Designing a minibinder against a Nonomuraea anti-sigma factor antagonist

The binder covers a surface of the target, an anti-sigma factor antagonist from Nonomuraea, where helices and neighboring loops present a mix of hydrophobic, polar and charged side chains. All structures and binding effects described here are computed predictions, and none is measured.

The target sequence is: MARLVIDMERHGDVDVVRLTGELDMSSKHLLTTALAGPLAAERPRIVLDMAGLRFCDSSGLWQLIDSQRRAESRGGGLRLAGVRGVLARLLTITQLVDQFPPYGSLEDACHWSSLR

The starting binder, a helical protein of 74 residues, is: MEKKERAIELIKRLIKRYGDYPPHFGIIKNALNYLLTDDDPDDDDLELIAAFVVRGFADTEEMKEEYKKVMEDD

This is the structural model for those sequences.
């Protein structure tokens, strides 16, 4: 069984990337590859659906931070949906809840209601 | 040593071994600060932090042994 499975969808102008399993040193390259296209877009709008994520190590968490920075540098953003369990606890422990504010649902995270 | 002290020692050894190199150094430092300022983290948090930190580096026998020390009962 693959340690991390990634599924890609497009919801309007938003790229939804679903992670199932564990995001860590051995699996994070799968996410790097999956995000290459979305991050190359003009003003990327990326939502990572984390509801199926069971674990994240320090290298995986850094990748989330780096990907968000890269999206923002192009005028876009990266949001996390479905943050719960272990990931929610890790964001608290590492003081990253402000960086990755909670969205109540995948639909809420995909609602890029701000103008352009 | 108590489990909290073993988790702190694990993180200190990782920082000493890798220095300023890994780009995720800051989030590991935040986890250490959490342990140093929380009065009584439970065992689940200690074990989670140990796994979070160790698995973010190359999987060496040295790191596996340090991780096992944290997971041992007091």
């Amino acid at each position: 069984m693959a340690r991390l499975v990634i599924d890609m969808e497009r919801h309007g102008d938003v790229d939804v990337v679903r992670l199932t399993g564990e995001l860590d040193m051995s699996s994070k390259h799968l996410l790097t590859t999956a995000l290459a296209g979305p991050l190359a877009a003009e003003r990327p709008r990326i939502v990572l659906d984390m509801a199926g994520l069971r674990f994240c190590d320090s290298s995986g968490l850094w990748q989330l931070i780096d990907s968000q920075r890269r999206a923002e540098s192009r005028g876009g953003g990266l949001r996390l949906a479905g943050v719960r369990g272990v990931l929610a606890r890790l964001l608290t422990i590492t003081q990253l809840v402000d960086q990755f504010p909670p969205y109540g649902s995948l639909e809420d995270a995909c609602h890029w209601s701000s103008l352009r | 040593m108590e489990k909290k002290e073993r988790a702190i020692e694990l993180i200190k050894r990782l920082i000493k071994r890798y220095g300023d190199y890994p780009p995720h150094f800051g989030i590991i430092k935040n986890a250490l600060n959490y342990l140093l300022t929380d009065d009584d983290p439970d065992d689940d948090d200690l074990e989670l932090i140990a796994a979070f930190v160790v698995r973010g580096f190359a999987d060496t026998e040295e790191m596996k042994e340090e991780y096992k020390k944290v997971m041992e009962d007091d």

Every replacement is made in the binder. Each variant is built from and compared with the running best, initially the starting design.

What follows from I to V at position 28, L to E at position 48 and A to S at position 51? Binder I28 touches target S58, L48 lies against target F55, V86, R89 and L90, and A51 also meets F55. The variant underperforms badly in silico, and no reliable bound arrangement emerges. Burying a charge among the mostly hydrophobic neighbors of position 48 is a plausible cause, though the replacements are not tested separately.

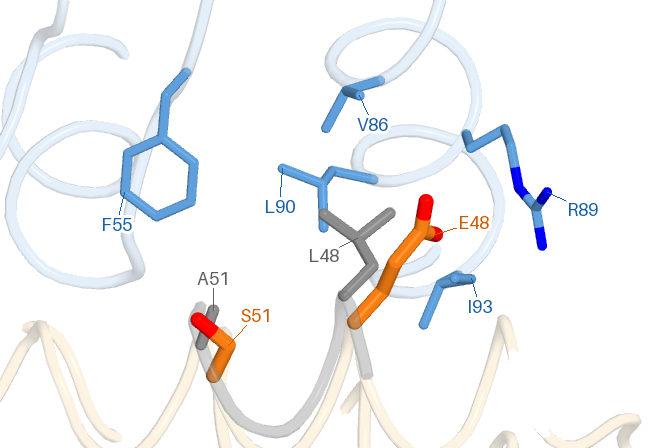
L to E at position 48 and A to S at position 51 near target F55, V86, R89 and L90, with old side chains gray, new ones orange and target residues blue. Here and below, any dashes link polar atoms that lie close in one sampled model; the text goes by what most predictions agree on, which may be fewer bonds.

How does H to L at position 24 fare? This binder loop histidine rests against target S58, S59 and W62. The replacement is predicted to be deleterious. Leucine keeps S58 and W62 but loses S59, suggesting that a flat, polar ring better suits a patch of serines beside a tryptophan.

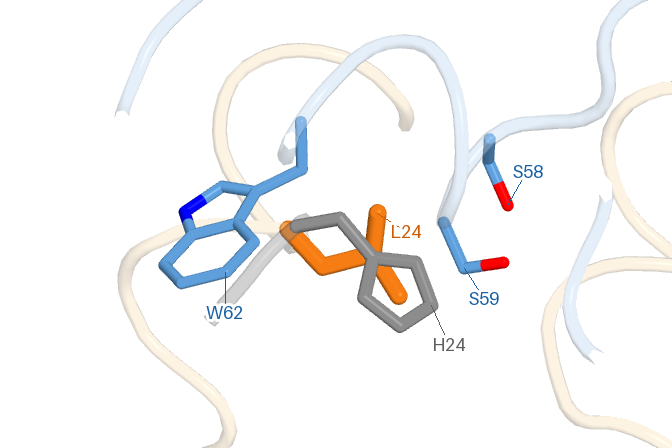
H to L at position 24 beside target S58, S59 and W62.

What about Y to F at position 34 with V to L at position 53? Binder Y34 hydrogen bonds to target R89 and leans on target I93, while V53 only grazes target S58. The pair is predicted to be neutral and is not kept. F34 retains I93 without the hydrogen bond, and L53 remains marginal. Elsewhere, binder I27 and I28 leave S58, I27 reaches target I65, and binder N30 meets target Q95. The tyrosine hydroxyl appears dispensable.

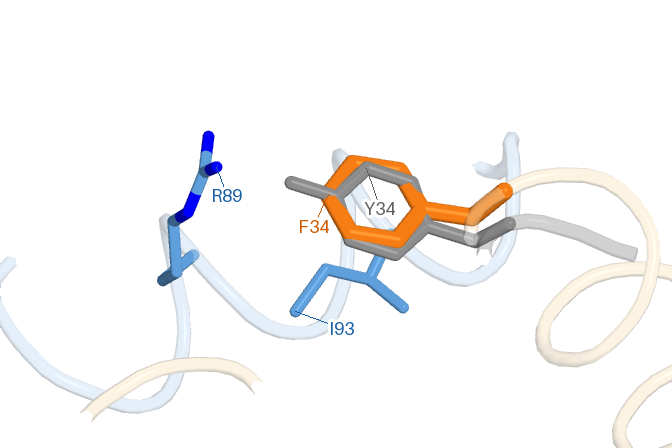
Y to F at position 34 beside target R89 and I93.

What comes of A to S at position 31, L to F at position 48 and R to T at position 55? Binder A31 brushes target I93, L48 occupies the patch around target F55 and L90, and R55 forms salt bridges with target E22 and D24. This variant ranks far lower, with no trustworthy placement on the target. Threonine cannot preserve those salt bridges and phenylalanine may crowd the patch, so either could contribute.

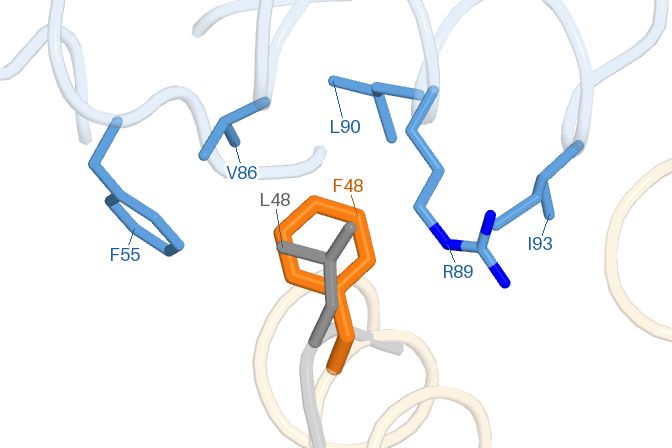
L to F at position 48 among target F55, V86, R89 and L90.

Does N to R at position 30 make a difference? In the binder's second helix, N30 touches target T94 and hydrogen bonds to its backbone. The variant ranks about level, leaving the running best unchanged. Arginine keeps those contacts and also bonds to the backbone of target Q95, while binder I27 gains target I65. An exposed hydrogen bond may add little because water competes for the same groups.

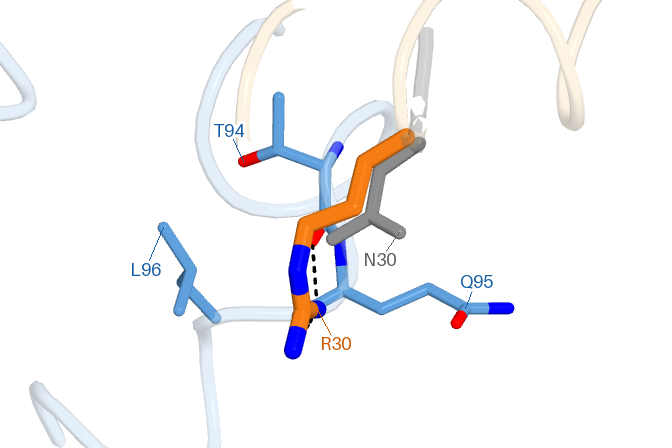
N to R at position 30 near target T94, Q95 and L96.

What happens with Y to L at position 34, L to R at position 48 and G to N at position 56? Binder Y34 contacts target R89 and I93, L48 sits in the hydrophobic patch beside R89, and the G56 backbone hydrogen bonds to target D57. The combination is predicted to be strongly deleterious and yields no dependable complex. Arginine would bring positive charge near R89, and asparagine may need room that glycine does not, but the blame cannot be divided.

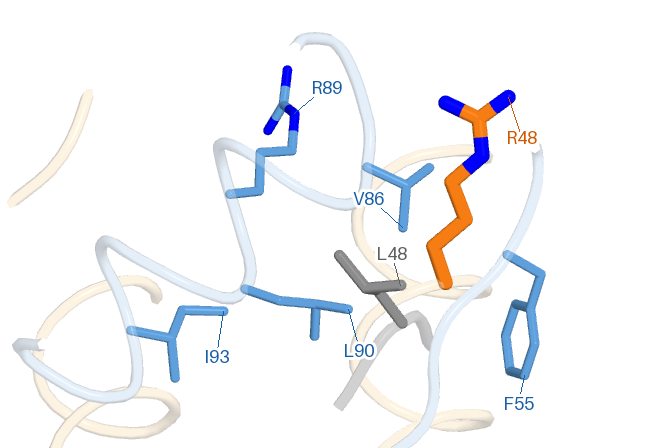
L to R at position 48 among target F55, V86, R89 and L90.

What is the effect of I to A at position 28? This isoleucine in the binder's second helix touches target S58. The variant underperforms in silico. Alanine makes no lasting target contact, although binder I27 gains target T94. Since the earlier neutral pair also loses the I28 contact, that loss is an incomplete explanation, and isoleucine may additionally support the binder's own packing.

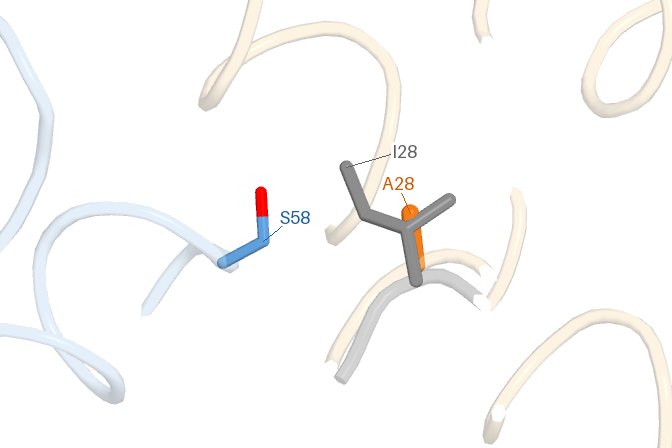
I to A at position 28 beside target S58.

How does Y to T at position 34 compare? The binder tyrosine hydrogen bonds to target R89 and lies on target I93. The modelled interface deteriorates. Threonine still touches I93 and forms hydrogen bonds to its backbone and to target Q95, which binder N30 now engages too. Given the apparent tolerance for phenylalanine, a broad aromatic ring may be worth more here than added polar contacts.

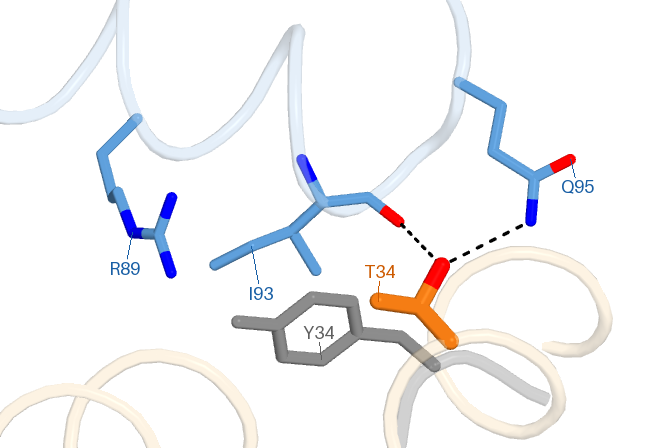
Y to T at position 34 near target R89, I93 and Q95.

Where do R to F at position 55 and G to N at position 56 lead? In the binder's third helix, R55 pairs with target E22 and D24 and lies along target F55 and D57, while G56 bonds to D57 through its backbone. The variant ranks much lower, and its position on the target is uncertain. Phenylalanine cannot complement this acidic edge, which probably matters, but asparagine could also be responsible.

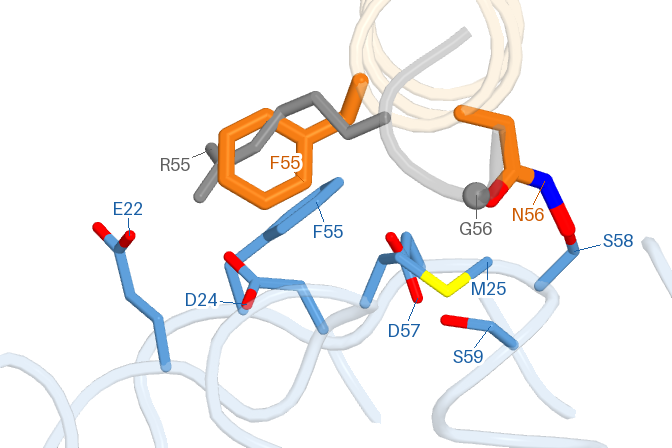
R to F at position 55 and G to N at position 56 near target E22, D24, F55 and D57.

What results from A to F at position 31 with Y to F at position 34? Binder A31 only just reaches target I93, and Y34 contacts both I93 and target R89. The pair is predicted to be severely deleterious, with no credible docking. Because F34 also occurs in a neutral variant, suspicion falls on F31, whose ring may not fit the space alanine occupies.

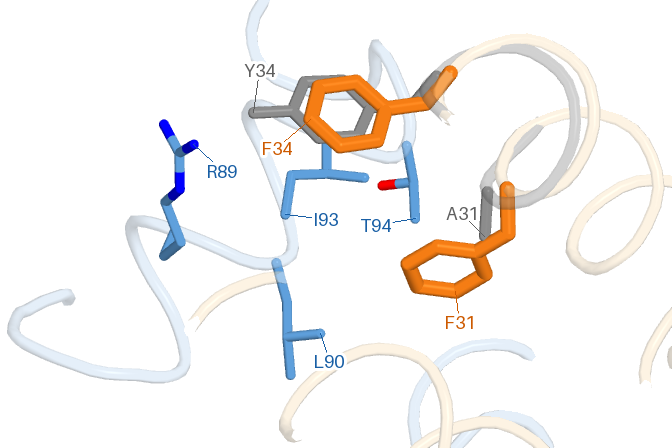
A to F at position 31 and Y to F at position 34 near target R89, L90, I93 and T94.

How do F to Y at position 25, D to T at position 45 and A to P at position 58 perform together? Of these binder residues, only D45 steadily contacts the target, through a salt bridge with R89. The variant outperforms the starting design in silico and becomes the running best. T45 hydrogen bonds to R89, while Y25 and P58 make no persistent contact. Binder Y34 loses its bond to R89, and binder L48 loses target V86. These contacts do not explain the gain, although proline may stiffen its loop.

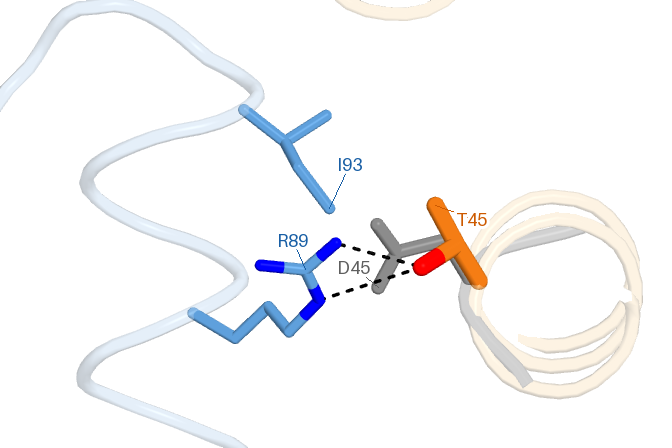
D to T at position 45 beside target R89 and I93.

What about P to S at position 23, I to T at position 27 and L to A at position 48? Binder P23 touches target W62, I27 meets target S58, L61, W62 and T94, and L48 covers target F55, R89 and L90. The variant ranks lower. S23 touches W62 and makes a backbone hydrogen bond to it, but T27 retains only L61 and A48 scarcely reaches L90. Reduced hydrophobic packing is the likely cost.

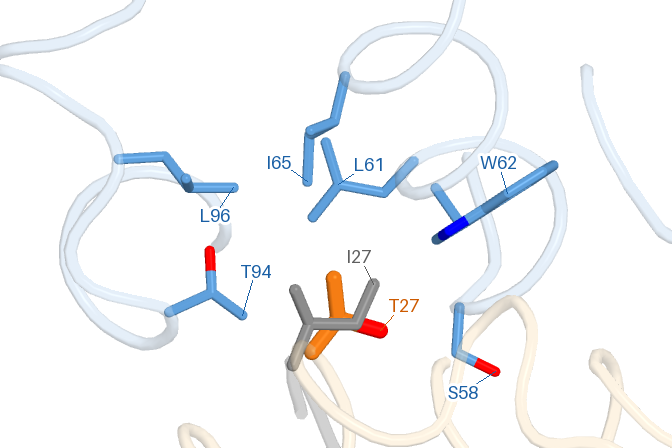
I to T at position 27 near target S58, L61, W62 and T94.

What do Y to E at position 34 and G to L at position 56 bring? Binder Y34 now touches only target I93, and the G56 backbone bonds to target D57. The variant underperforms by a wide margin in silico, leaving no reliable interface to inspect. Glutamate removes the ring from I93, and leucine may obstruct the close approach to D57. Every variant replacing G56 fares poorly, though always alongside other changes.

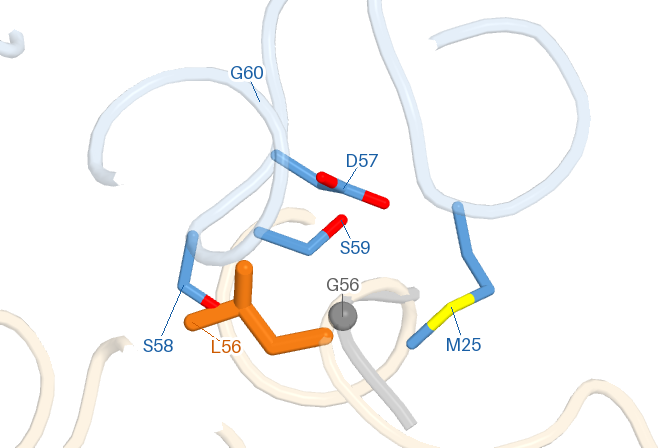
G to L at position 56, overlaid on the earlier design's pose, near target M25, D57, S58 and S59.

How does I to L at position 27 turn out? The binder isoleucine contacts target S58, L61, W62 and T94. The modelled interface improves, and leucine is carried forward. It trades S58 for target I65, while binder L48 regains target V86 and binder I28 leaves S58. Leucine is the same size but branches farther from the backbone, which seems to suit this hydrophobic face.

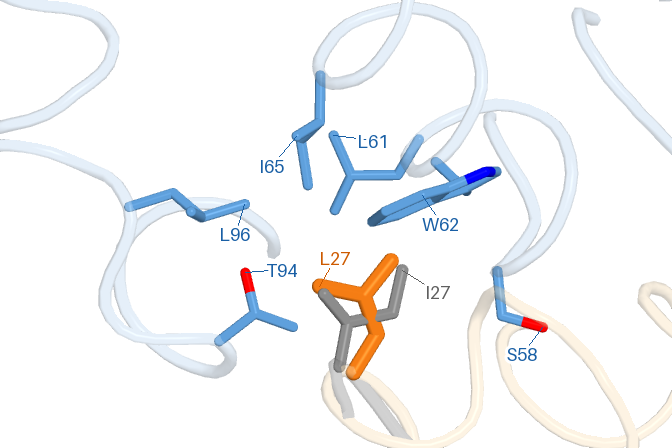
I to L at position 27 near target S58, L61, W62, I65 and T94.

What follows from N to H at position 30 with L to Y at position 48? Binder N30 bonds to the backbone of target T94, and L48 touches target F55, V86, R89 and L90. The modelled interface deteriorates sharply. Histidine touches T94 without the hydrogen bond, while tyrosine loses R89 and bonds to the backbone of target C56. The missing bond at T94, an awkward fit for the larger ring, or both may outweigh that addition.

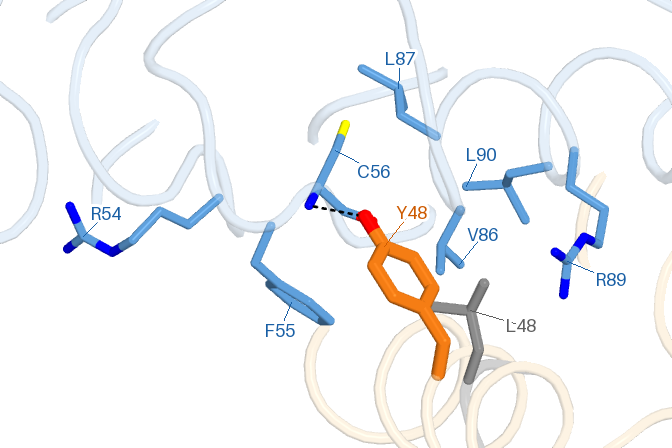
L to Y at position 48 among target F55, C56, V86, R89 and L90.

What happens when N to R at position 30 accompanies D to K at position 43? Binder N30 touches target T94 and bonds to its backbone, whereas D43 has no stable target partner. The pair is predicted to be beneficial and joins the running best. R30 again adds a bond to the backbone of target Q95, and K43 makes no lasting contact. As R30 alone is neutral in the starting design, the gain may reflect the charge reversal in an acidic stretch of the binder, or the replacements adopted in between.

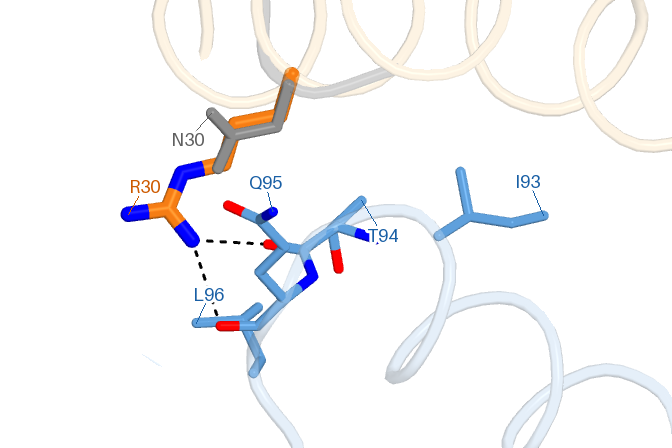
N to R at position 30 near target I93, T94, Q95 and L96.

How does H to L at position 24 fare with E to K at position 61? Binder H24 touches target S58, S59 and W62, while E61, in the fourth helix, has no regular target contact. The variant ranks lower and is set aside. L24 loses W62, K61 finds no partner, binder P23 loses its backbone bond to W62, and binder P58 loses a contact with target M25. The result agrees with the single replacement at position 24, again suggesting that histidine fits better.

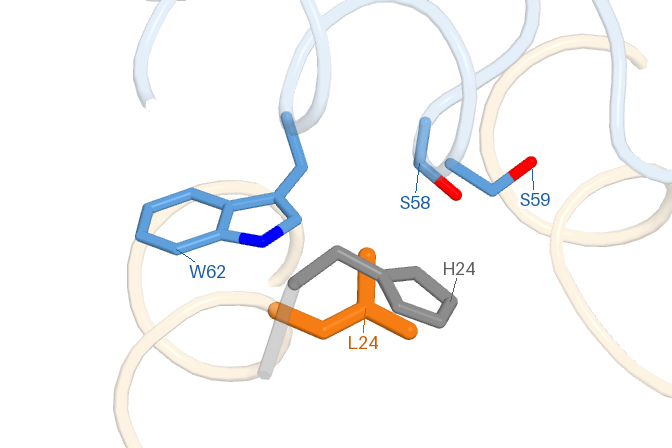
H to L at position 24 with target S58, S59 and W62.

The best design overall carries Y25, L27, R30, K43, T45 and P58. It ranks far higher than the start, and its interface is predicted with confidence.

Its sequence is: MEKKERAIELIKRLIKRYGDYPPHYGLIKRALNYLLTDDDPDKDTLELIAAFVVRGFPDTEEMKEEYKKVMEDD

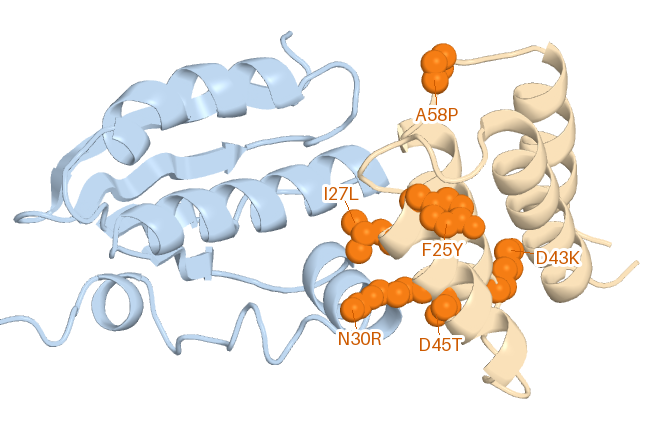
The final complex, with the target pale blue, the binder pale orange and side chains that differ from the start as orange spheres.

The predictions favor a closely fitted hydrophobic center. Leucine at binder position 27 covers target L61, W62 and I65, and leucine at 48 fills the patch of target F55, V86 and L90. Binder F52 lies against target L61 and L90 and bonds to target S58 through its backbone, although it is never varied. Around this center, the models prefer histidine at 24 against target W62 and its neighboring serines, isoleucine over alanine at 28, and an aromatic ring at 34 over target I93.

At the rim, the favored design places binder R55 by target E22 and D24, R30 by the backbone of target T94 and Q95, and T45 and D42 by target R89. The predictions also favor keeping position 31 small and glycine at 56. They argue against removing the charge at 55, putting threonine at 27, or making 48 charged, aromatic or tiny, though these warnings rest on combined replacements. On this surface, an added hydrogen bond does not by itself promise stronger predicted binding.